The starting design is a 118-residue nanobody modelled against a Ner winged helix-turn-helix DNA-binding domain-containing protein from Acetobacteraceae. Every structure here, and every gain, loss or tie, comes from computation rather than measurement.

Target sequence: MAQKPMGMHPEDIKAALRKMFGSLAAFSVMIGRDSRAVSKTIATPGYSVPIEREIAKALKVAVKAIWPDRYHSDGTPVSFVVPRIPTALRGSAHRQNEVAA

Starting nanobody: EVQLVESGGGLVQPGGSLRLSCTASGMNSSTYMMGWYRQAPGNQRELAATIQGEDYLRYADSVKGRFTISRDKNTVYLQMNSLKPEDTAVYYCHLVRSRSGGKVNRYWGQGTQVTVSS

Predicted starting complex, target first:
């Protein structure tokens, strides 16, 4: 029987951060970001890998243990590091690979 | 009302050390975070270090390995070793806490000058 990679439920992530920092907004501001940045990161894969790493650091848990579906086995981010075409060159949504310097 | 009192700045030669401290007063028993920002001439104010409990420490890359943040209740310290001229800045104590409605309060000290010069 295979163990499915579960990760942390978004509400468990938020609850842990609220217990530590008082609110997600306070944590966002403390790390120098917009007050909504942490909640957007939790909700939206690929919104901010740097904020995902700050969350993992705060919770003392590996980032791919929190979001196994957002990272490859070697620890690099899924789909957010493998751009289909550099963003400045995108002319077609159907074309593959990018980006961006 | 919340007040932050900073001390420990000064003039030091390259390679030297300084220890900053900041004491918060006017806090009740809510959760709050403390840290240090700095602002060099001509630059934006930037985070130098922040601490929350034993679970969260963050340093700017430019100070890792040289600066150590610590905290005892409502007093936060920044031990600055191996100081370089580029560390010259006004250092500000910073406190963040939540308030209702998903908003935050931010409090700043008056700033203390650190000058690293031969």
């Amino acid at each position: 029987m295979a163990q499915k990679p579960m990760g942390m439920h978004p509400e468990d992530i938020k609850a842990a951060l609220r217990k530590m920092f008082g609110s997600l907004a306070a944590f966002s501001v403390m790390i120098g970001r917009d007050s909504r940045a942490v909640s957007k990161t939790i909700a939206t894969p690929g919104y901010s890998v740097p904020i995902e790493r700050e969350i993992a650091k705060a919770l003392k848990v590996a980032v791919k243990a929190i979001w196994p579906d957002r990272y490859h086995s070697d620890g690099t981010p899924v789909s957010f590091v493998v751009p289909r075409i550099p963003t400045a060159l995108r002319g077609s949504a159907h074309r593959q690979n990018e980006v961006a310097a | 009302e919340v007040q932050l009192v900073e001390s420990g700045g000064g003039l030091v030669q390259p390679g030297g050390s300084l220890r900053l401290s900041c004491t918060a007063s006017g806090m009740n028993s809510s959760t709050y975070m403390m840290g240090w920002y700095r602002q060099a001439p001509g630059n934006q104010r930037e985070l130098a270090a922040t601490i929350q409990g034993e679970d969260y420490l963050r340093y700017a890359d430019s100070v890792k390995g040289r600066f150590t943040i610590s905290r005892d209740k409502n007093t936060v310290y920044l031990q600055m070793n191996s100081l370089k001229p580029e560390d010259t800045a006004v250092y500000y104590c910073h406190l963040v806490r939540s308030r209702s409605g998903g908003k935050v309060n931010r409090y700043w000290g008056q700033g203390t000058q650190v000058t690293v010069s031969s």

Numbering runs sequentially along each chain, not by an antibody scheme. All three binding loops reach a largely helical patch on the target. In CDR1, T31 touches target F21, and M33 covers target F21, A26 and M30.

In CDR2, T50 rests on target M30, while Q52 meets target F21 and hydrogen-bonds to the backbone of target M20. Y56 lies among target F21, F27, I31, K57 and A58 and hydrogen-bonds to target E54. The backbone of L57 bonds to target K57, and R58 engages target I31 and E54.

In CDR3, V96, V104 and R106 together cover target A25, A26, V29 and M30, and S98 hydrogen-bonds to target S23.

Each round makes one or more swaps in the nanobody and compares the result with the working design, the best so far.

## Round 1: Y56->V

Once Y56->V is made, the predicted interaction with the target is severely undermined. Tyrosine spans a broad, mostly nonpolar surface and bonds to target E54. Valine is much shorter and has no hydroxyl, so it presumably fails at both jobs, and the variant cannot be placed reliably. Y56 stays.

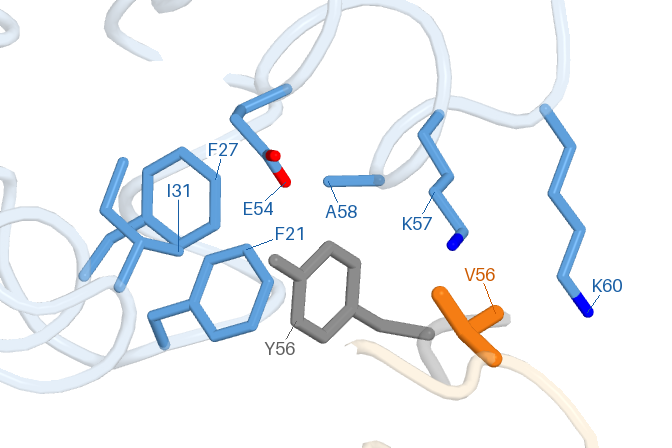
Y56->V near target F21, F27, I31 and E54, with the old side chain gray, the new one orange and target residues blue. Here and below, any dashes link polar atoms that lie close in one sampled model; the text counts only contacts that most of the models share.

## Round 2: L57->F + R106->N

Against the target, the L57->F + R106->N form is predicted to perform on a par with the working design. CDR2 position 57 keeps its bond to target K57, which uses the nanobody's backbone and so needs no particular side chain. N106 only grazes target V29, where arginine made fuller contact, and nanobody T31 picks up target G22. Neither swap is kept.

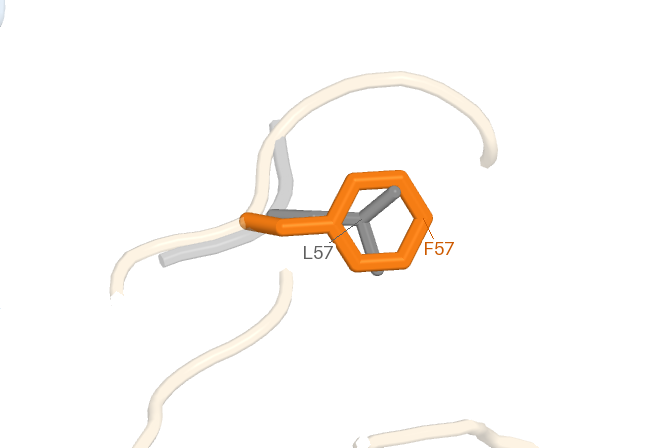
L57->F, with no target residue near enough to draw.

## Round 3: R58->Y

Compared with the working design, the binder carrying R58->Y shows a predicted gain in affinity. Arginine makes a salt bridge with target E54 and a hydrogen bond to the backbone of target I31. Tyrosine gives up both but still lies against the two residues, and nanobody T50 gains a bond to the backbone of target M30. A flat, less flexible side chain may suit this surface well enough to outweigh the lost charge pair. Y58 joins the working design.

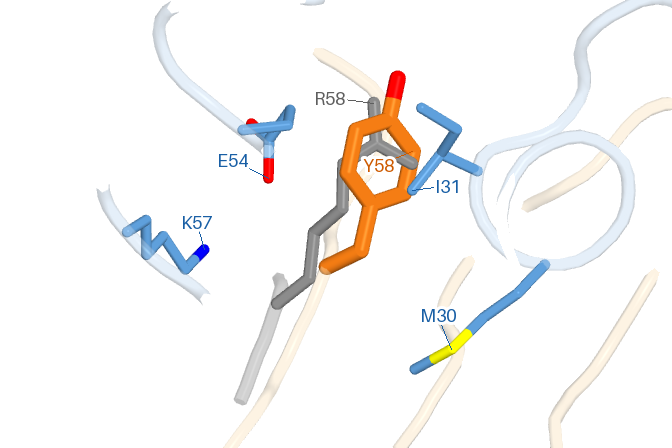
R58->Y beside target M30, I31, E54 and K57.

## Round 4: S98->R

S98->R is expected to weaken the complex greatly. This CDR3 serine sits against target G22 and makes hydrogen bonds to target S23, including its backbone. A long, charged arginine probably cannot fit so close to that loop, and no dependable arrangement emerges. S98 stays.

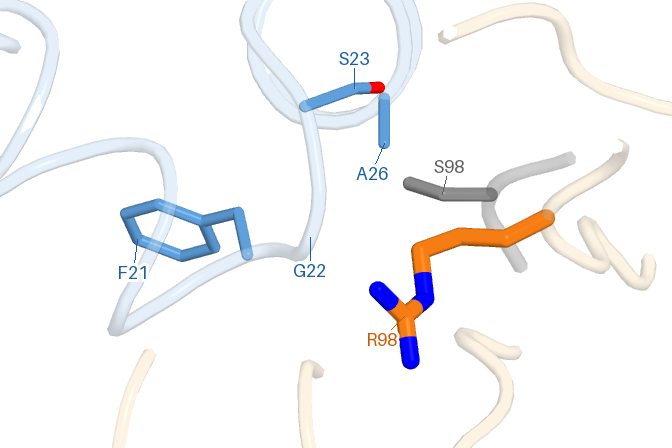
S98->R near target F21, G22, S23 and A26.

## Round 5: Y56->T

The Y56->T variant is predicted to bind far worse. In the working design the tyrosine also touches target M30. Threonine retains a hydroxyl, but likely on too short a stalk to reach target E54 or fill the ring's space. Its placement is uncertain, and the swap is dropped.

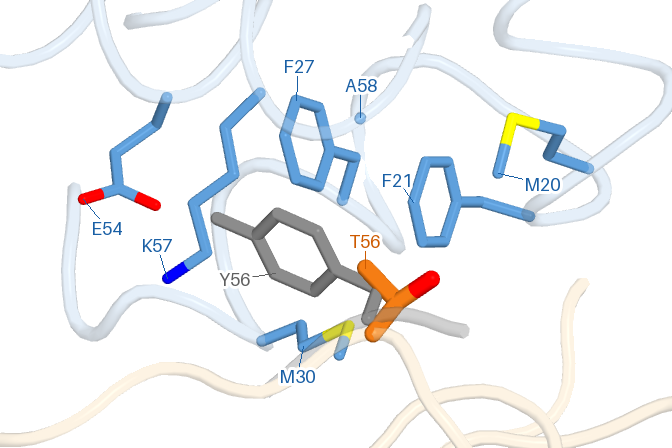
Y56->T laid onto the earlier pose, near target F21, F27, M30 and E54.

## Round 6: T50->R

The T50->R variant probably binds much less strongly, by this modelling. The small CDR2 threonine both touches target M30 and bonds to its backbone. Arginine may crowd that close fit and push a charge against nonpolar surface, though there is no trustworthy structure to confirm it. T50 stays.

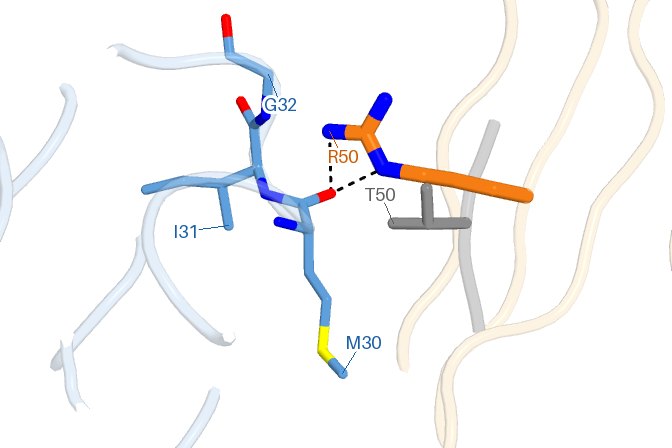
T50->R next to target M30, I31 and G32.

## Round 7: Y56->D + L57->K

Once Y56->D + L57->K is made, the modelled interaction is badly undermined. The complex is too uncertain to read contacts from. Aspartate is the likelier cause, since it removes the ring and puts a negative charge near target E54, but the lysine's share cannot be separated. Both are discarded.

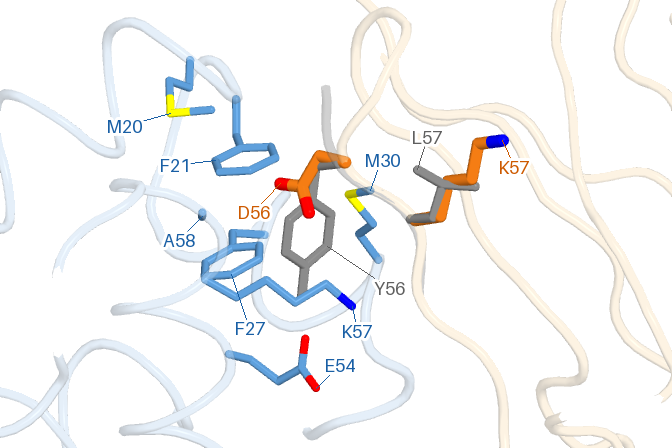
Y56->D + L57->K laid onto the earlier pose, near target F21, F27, E54 and K57.

## Round 8: Y56->I

The Y56->I form is predicted to perform far worse than the working design. Isoleucine is hydrophobic, yet it yields no reliable binding position. Nonpolar character alone seems unable to replace the ring's reach and its bond to target E54. Y56 stays.

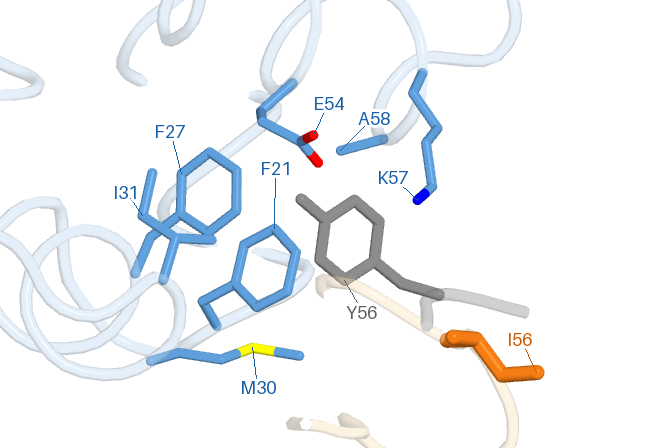
Y56->I laid onto the earlier pose, among target F21, F27, M30, I31 and E54.

## Round 9: R106->E

The binder carrying R106->E shows a computed gain in affinity. Both side chains lie against target V29, and nanobody T50 loses its bond to the backbone of target M30, so the contacts do not explain the gain. The target is rich in lysine and arginine, and a negative charge might help at longer range. E106 is carried forward with Y58.

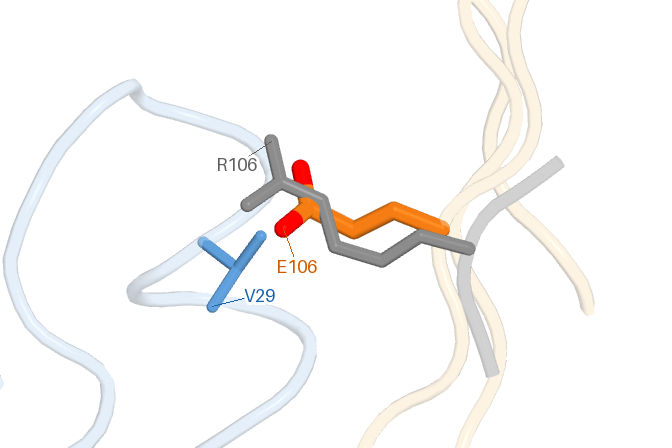
R106->E beside target V29.

## Round 10: Y56->E + V96->M

Y56->E + V96->M is expected to weaken the complex sharply. Glutamate replaces the ring with a charge that could repel target E54. Methionine adds length in CDR3, where valine touches target A26 and V29. No credible placement results, and since losing the ring is damaging by itself, we learn little about M96. Neither swap is kept.

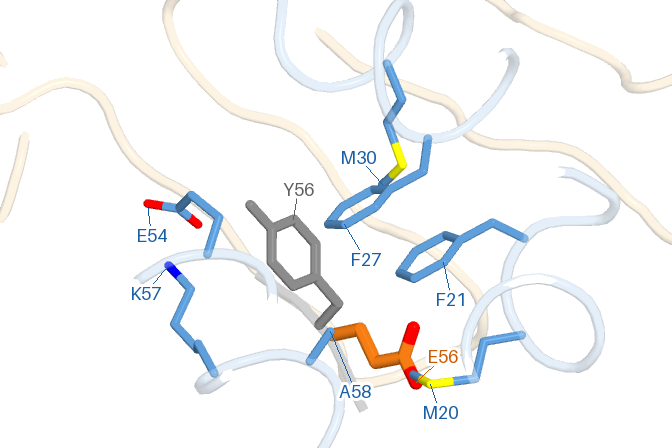
Y56->E laid onto the earlier pose, near target F21, F27, M30 and E54.

## Round 11: D55->L

The D55->L variant is predicted to bind worse. In the working design, this CDR2 aspartate lies against target K60. Leucine touches target M20 and bonds to K60 through its own backbone, but these new contacts apparently do not repay the loss of a negative charge near a lysine. D55 stays.

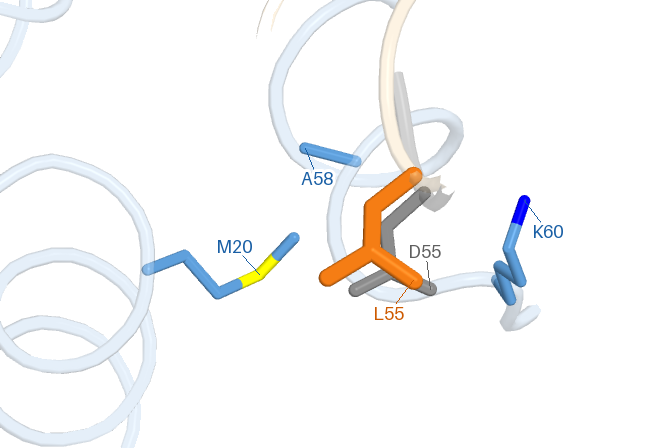
D55->L near target M20, A58 and K60.

## Round 12: E106->Q

The E106->Q variant probably binds far less strongly, according to the prediction. Glutamine has nearly the same shape and still touches target V29, but the interface shifts elsewhere. Nanobody Y56 leaves target F21 and F27 and meets M20, while D55 loses target K60. Nanobody Y37 gains a bond to the backbone of target V29, and Y58 reaches target K57.

The charge may help hold the binder's orientation, but that is an incomplete explanation, because Y56 sits against both phenylalanines with arginine at 106 too. E106 stays.

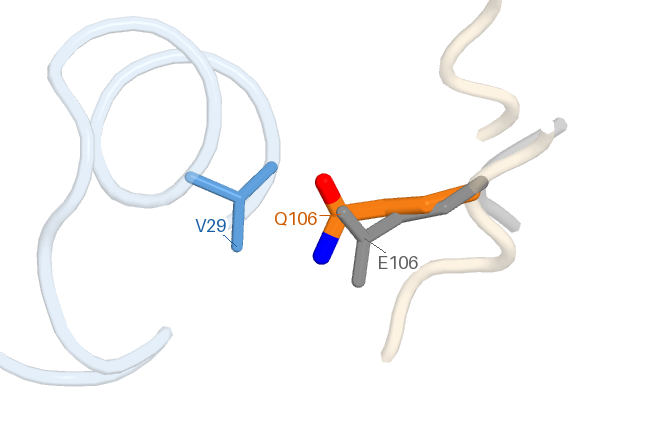
E106->Q beside target V29.

## Round 13: D55->L + Y56->F

Once D55->L + Y56->F is made, the predicted interaction is heavily undermined. L55 only brushes target K60. F56 keeps all the ring's packing partners but cannot hydrogen-bond to target E54. The loss is larger than with D55->L alone, which suggests that the tyrosine hydroxyl matters, although Y56->F is not tested by itself. Both swaps are dropped.

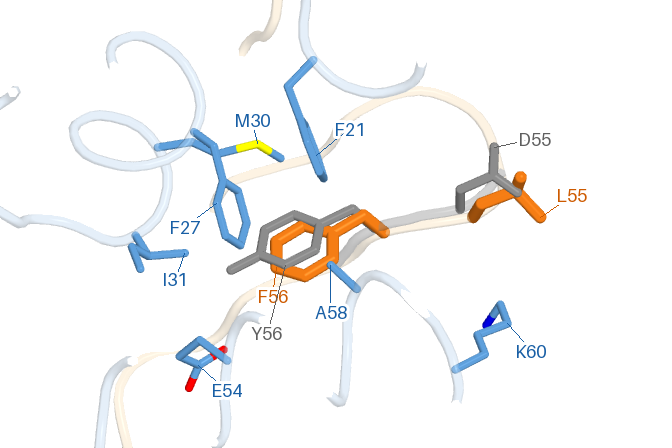
D55->L + Y56->F near target F21, F27, E54 and K60, with the old binder laid onto the new pose.

## Round 14: T31->E

The T31->E form is predicted to perform worse than the working design. Threonine touches target F21, whereas glutamate finds no lasting partner, perhaps because its charge suits that aromatic surface poorly. Nanobody S98 also loses its bond to the backbone of target S23, while Y37 gains one to the backbone of target G32. T31 stays.

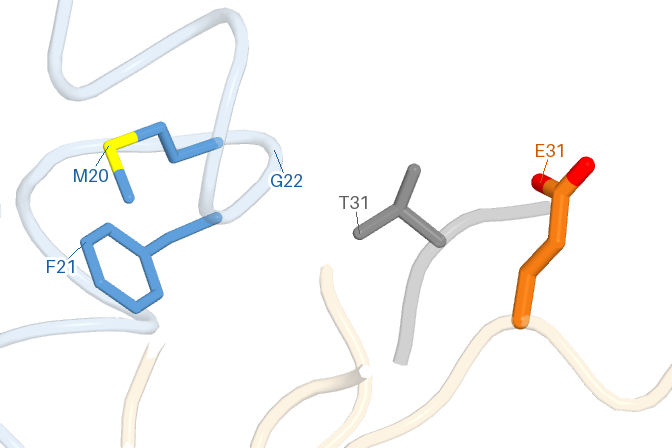
T31->E near target M20, F21 and G22.

## Round 15: T31->N + L57->R

The binder carrying T31->N + L57->R shows essentially no change in predicted affinity. N31 loses touch with target F21, R57 preserves the backbone bond to target K57, and nanobody S98 gains a bond to the backbone of target F21. Losing the contact at position 31 is therefore not always costly, though the paired swap could be compensating. The working design is unchanged.

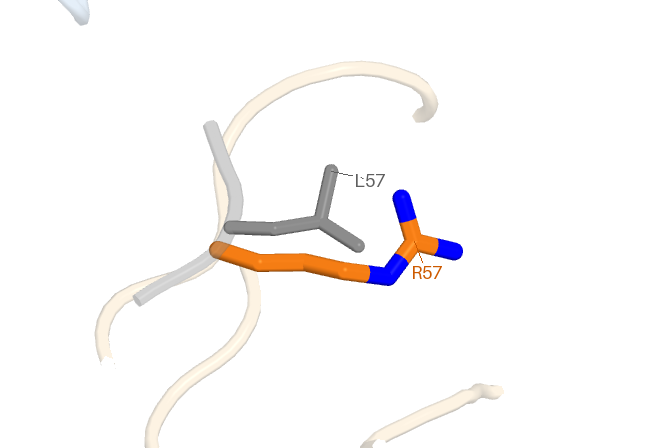
L57->R, with no target residue within drawing range.

## Round 16: Y56->I

Y56->I, now made with E106 present, is expected to weaken the complex greatly. As in round 8, the variant has no convincing position on the target. The charge at 106 evidently does not make up for the missing ring and hydroxyl, and Y56 stays.

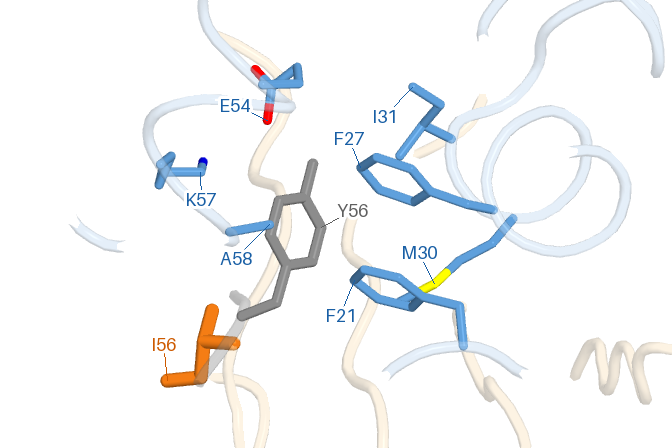
Y56->I laid onto the earlier pose, near target F21, F27, M30 and E54.

## Round 17: E54->I

The E54->I variant, which alters the nanobody's own E54 in CDR2, is predicted to bind worse. Neither side chain holds a persistent contact with the target, but neighbouring D55 loses target K60. The effect may be indirect, through loop shape or overall charge. The glutamate is retained.

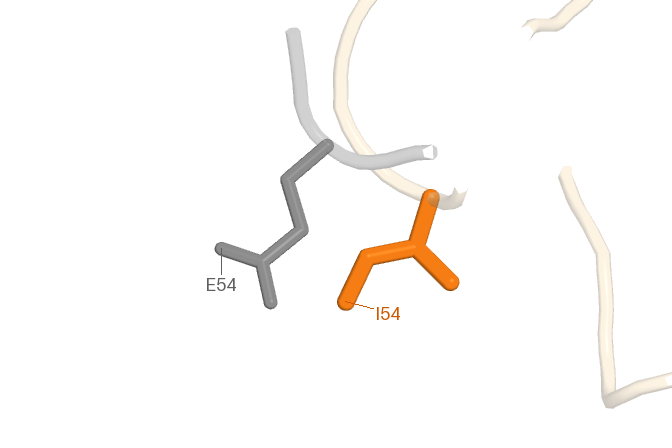
Nanobody E54->I, with the old binder laid onto the new pose and no target residue close enough to show.

## Round 18: Q52->V

The Q52->V variant probably binds less strongly in the model. Glutamine bonds to the backbone of target M20 and touches target F21 and M30, whereas valine keeps only F21. Nanobody Y56 also loses target M30, although V96 gains it. This position seems to need both length and a polar tip, so Q52 stays.

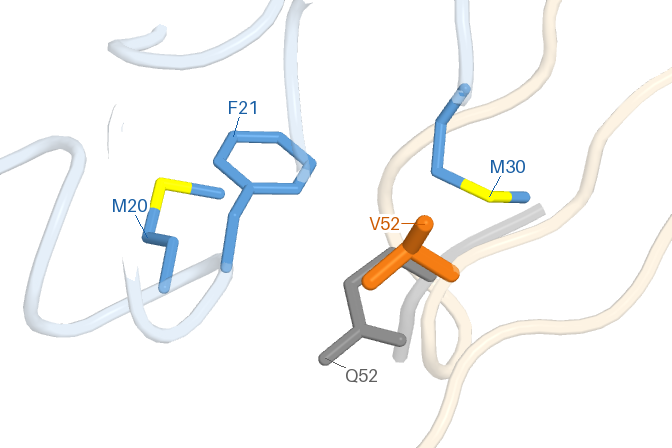
Q52->V beside target M20, F21 and M30.

## Round 19: T31->I + M33->I

Once T31->I + M33->I is made, the predicted interaction is strengthened. Nanobody I31 touches target G22 as well as F21, and I33 keeps methionine's partners, target F21, A26 and M30. Nanobody T50 and Y58 gain bonds to the backbones of target M30 and I31, respectively. Three contacts disappear: nanobody L47 with target I31, V96 with target A26, and E106 with target V29.

Branched nonpolar side chains may seat CDR1 more snugly around target F21, but neither swap can be credited alone. Both are kept.

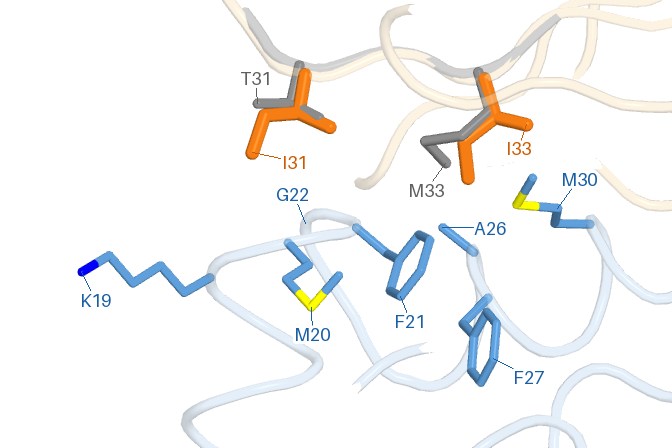
T31->I + M33->I near target F21, G22, A26 and M30, with the old binder laid onto the new pose.

## What the target asks of a binder

The best design overall carries T31->I + M33->I + R58->Y + R106->E. It is predicted to bind far better than the starting nanobody, and its interface is modelled with confidence.

Final nanobody: EVQLVESGGGLVQPGGSLRLSCTASGMNSSIYIMGWYRQAPGNQRELAATIQGEDYLYYADSVKGRFTISRDKNTVYLQMNSLKPEDTAVYYCHLVRSRSGGKVNEYWGQGTQVTVSS

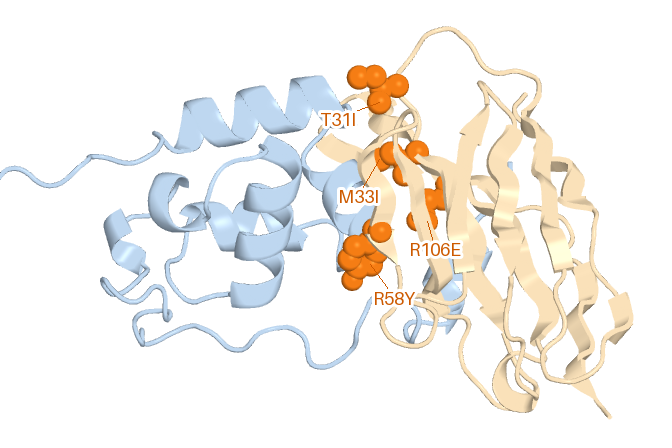
The final complex, with the target pale blue, the binder pale orange and side chains that differ from the start as orange spheres.

Above all, the predictions favor tyrosine at nanobody position 56, its ring against target F21, F27, M30, K57 and A58 and its hydroxyl available to target E54. Around it they favor nonpolar cover: the isoleucine pair at 31 and 33 over target F21, and tyrosine at 58 against target I31 and E54. V96 and V104 cover target V29, A25 and A26, though neither is tested alone.

The modelled interface also favors small polar side chains at 50 and 98 and glutamine at 52, all bonding to the target's backbone. Acidic residues are preferred at nanobody positions 54, 55 and 106, even without a clear direct partner for each. Position 57 binds through its backbone and appears tolerant.

The predictions argue against shorter or acidic replacements at 56, arginine at 50 or 98, glutamate at 31, valine at 52, and stripping the negative charge from 54, 55 or 106.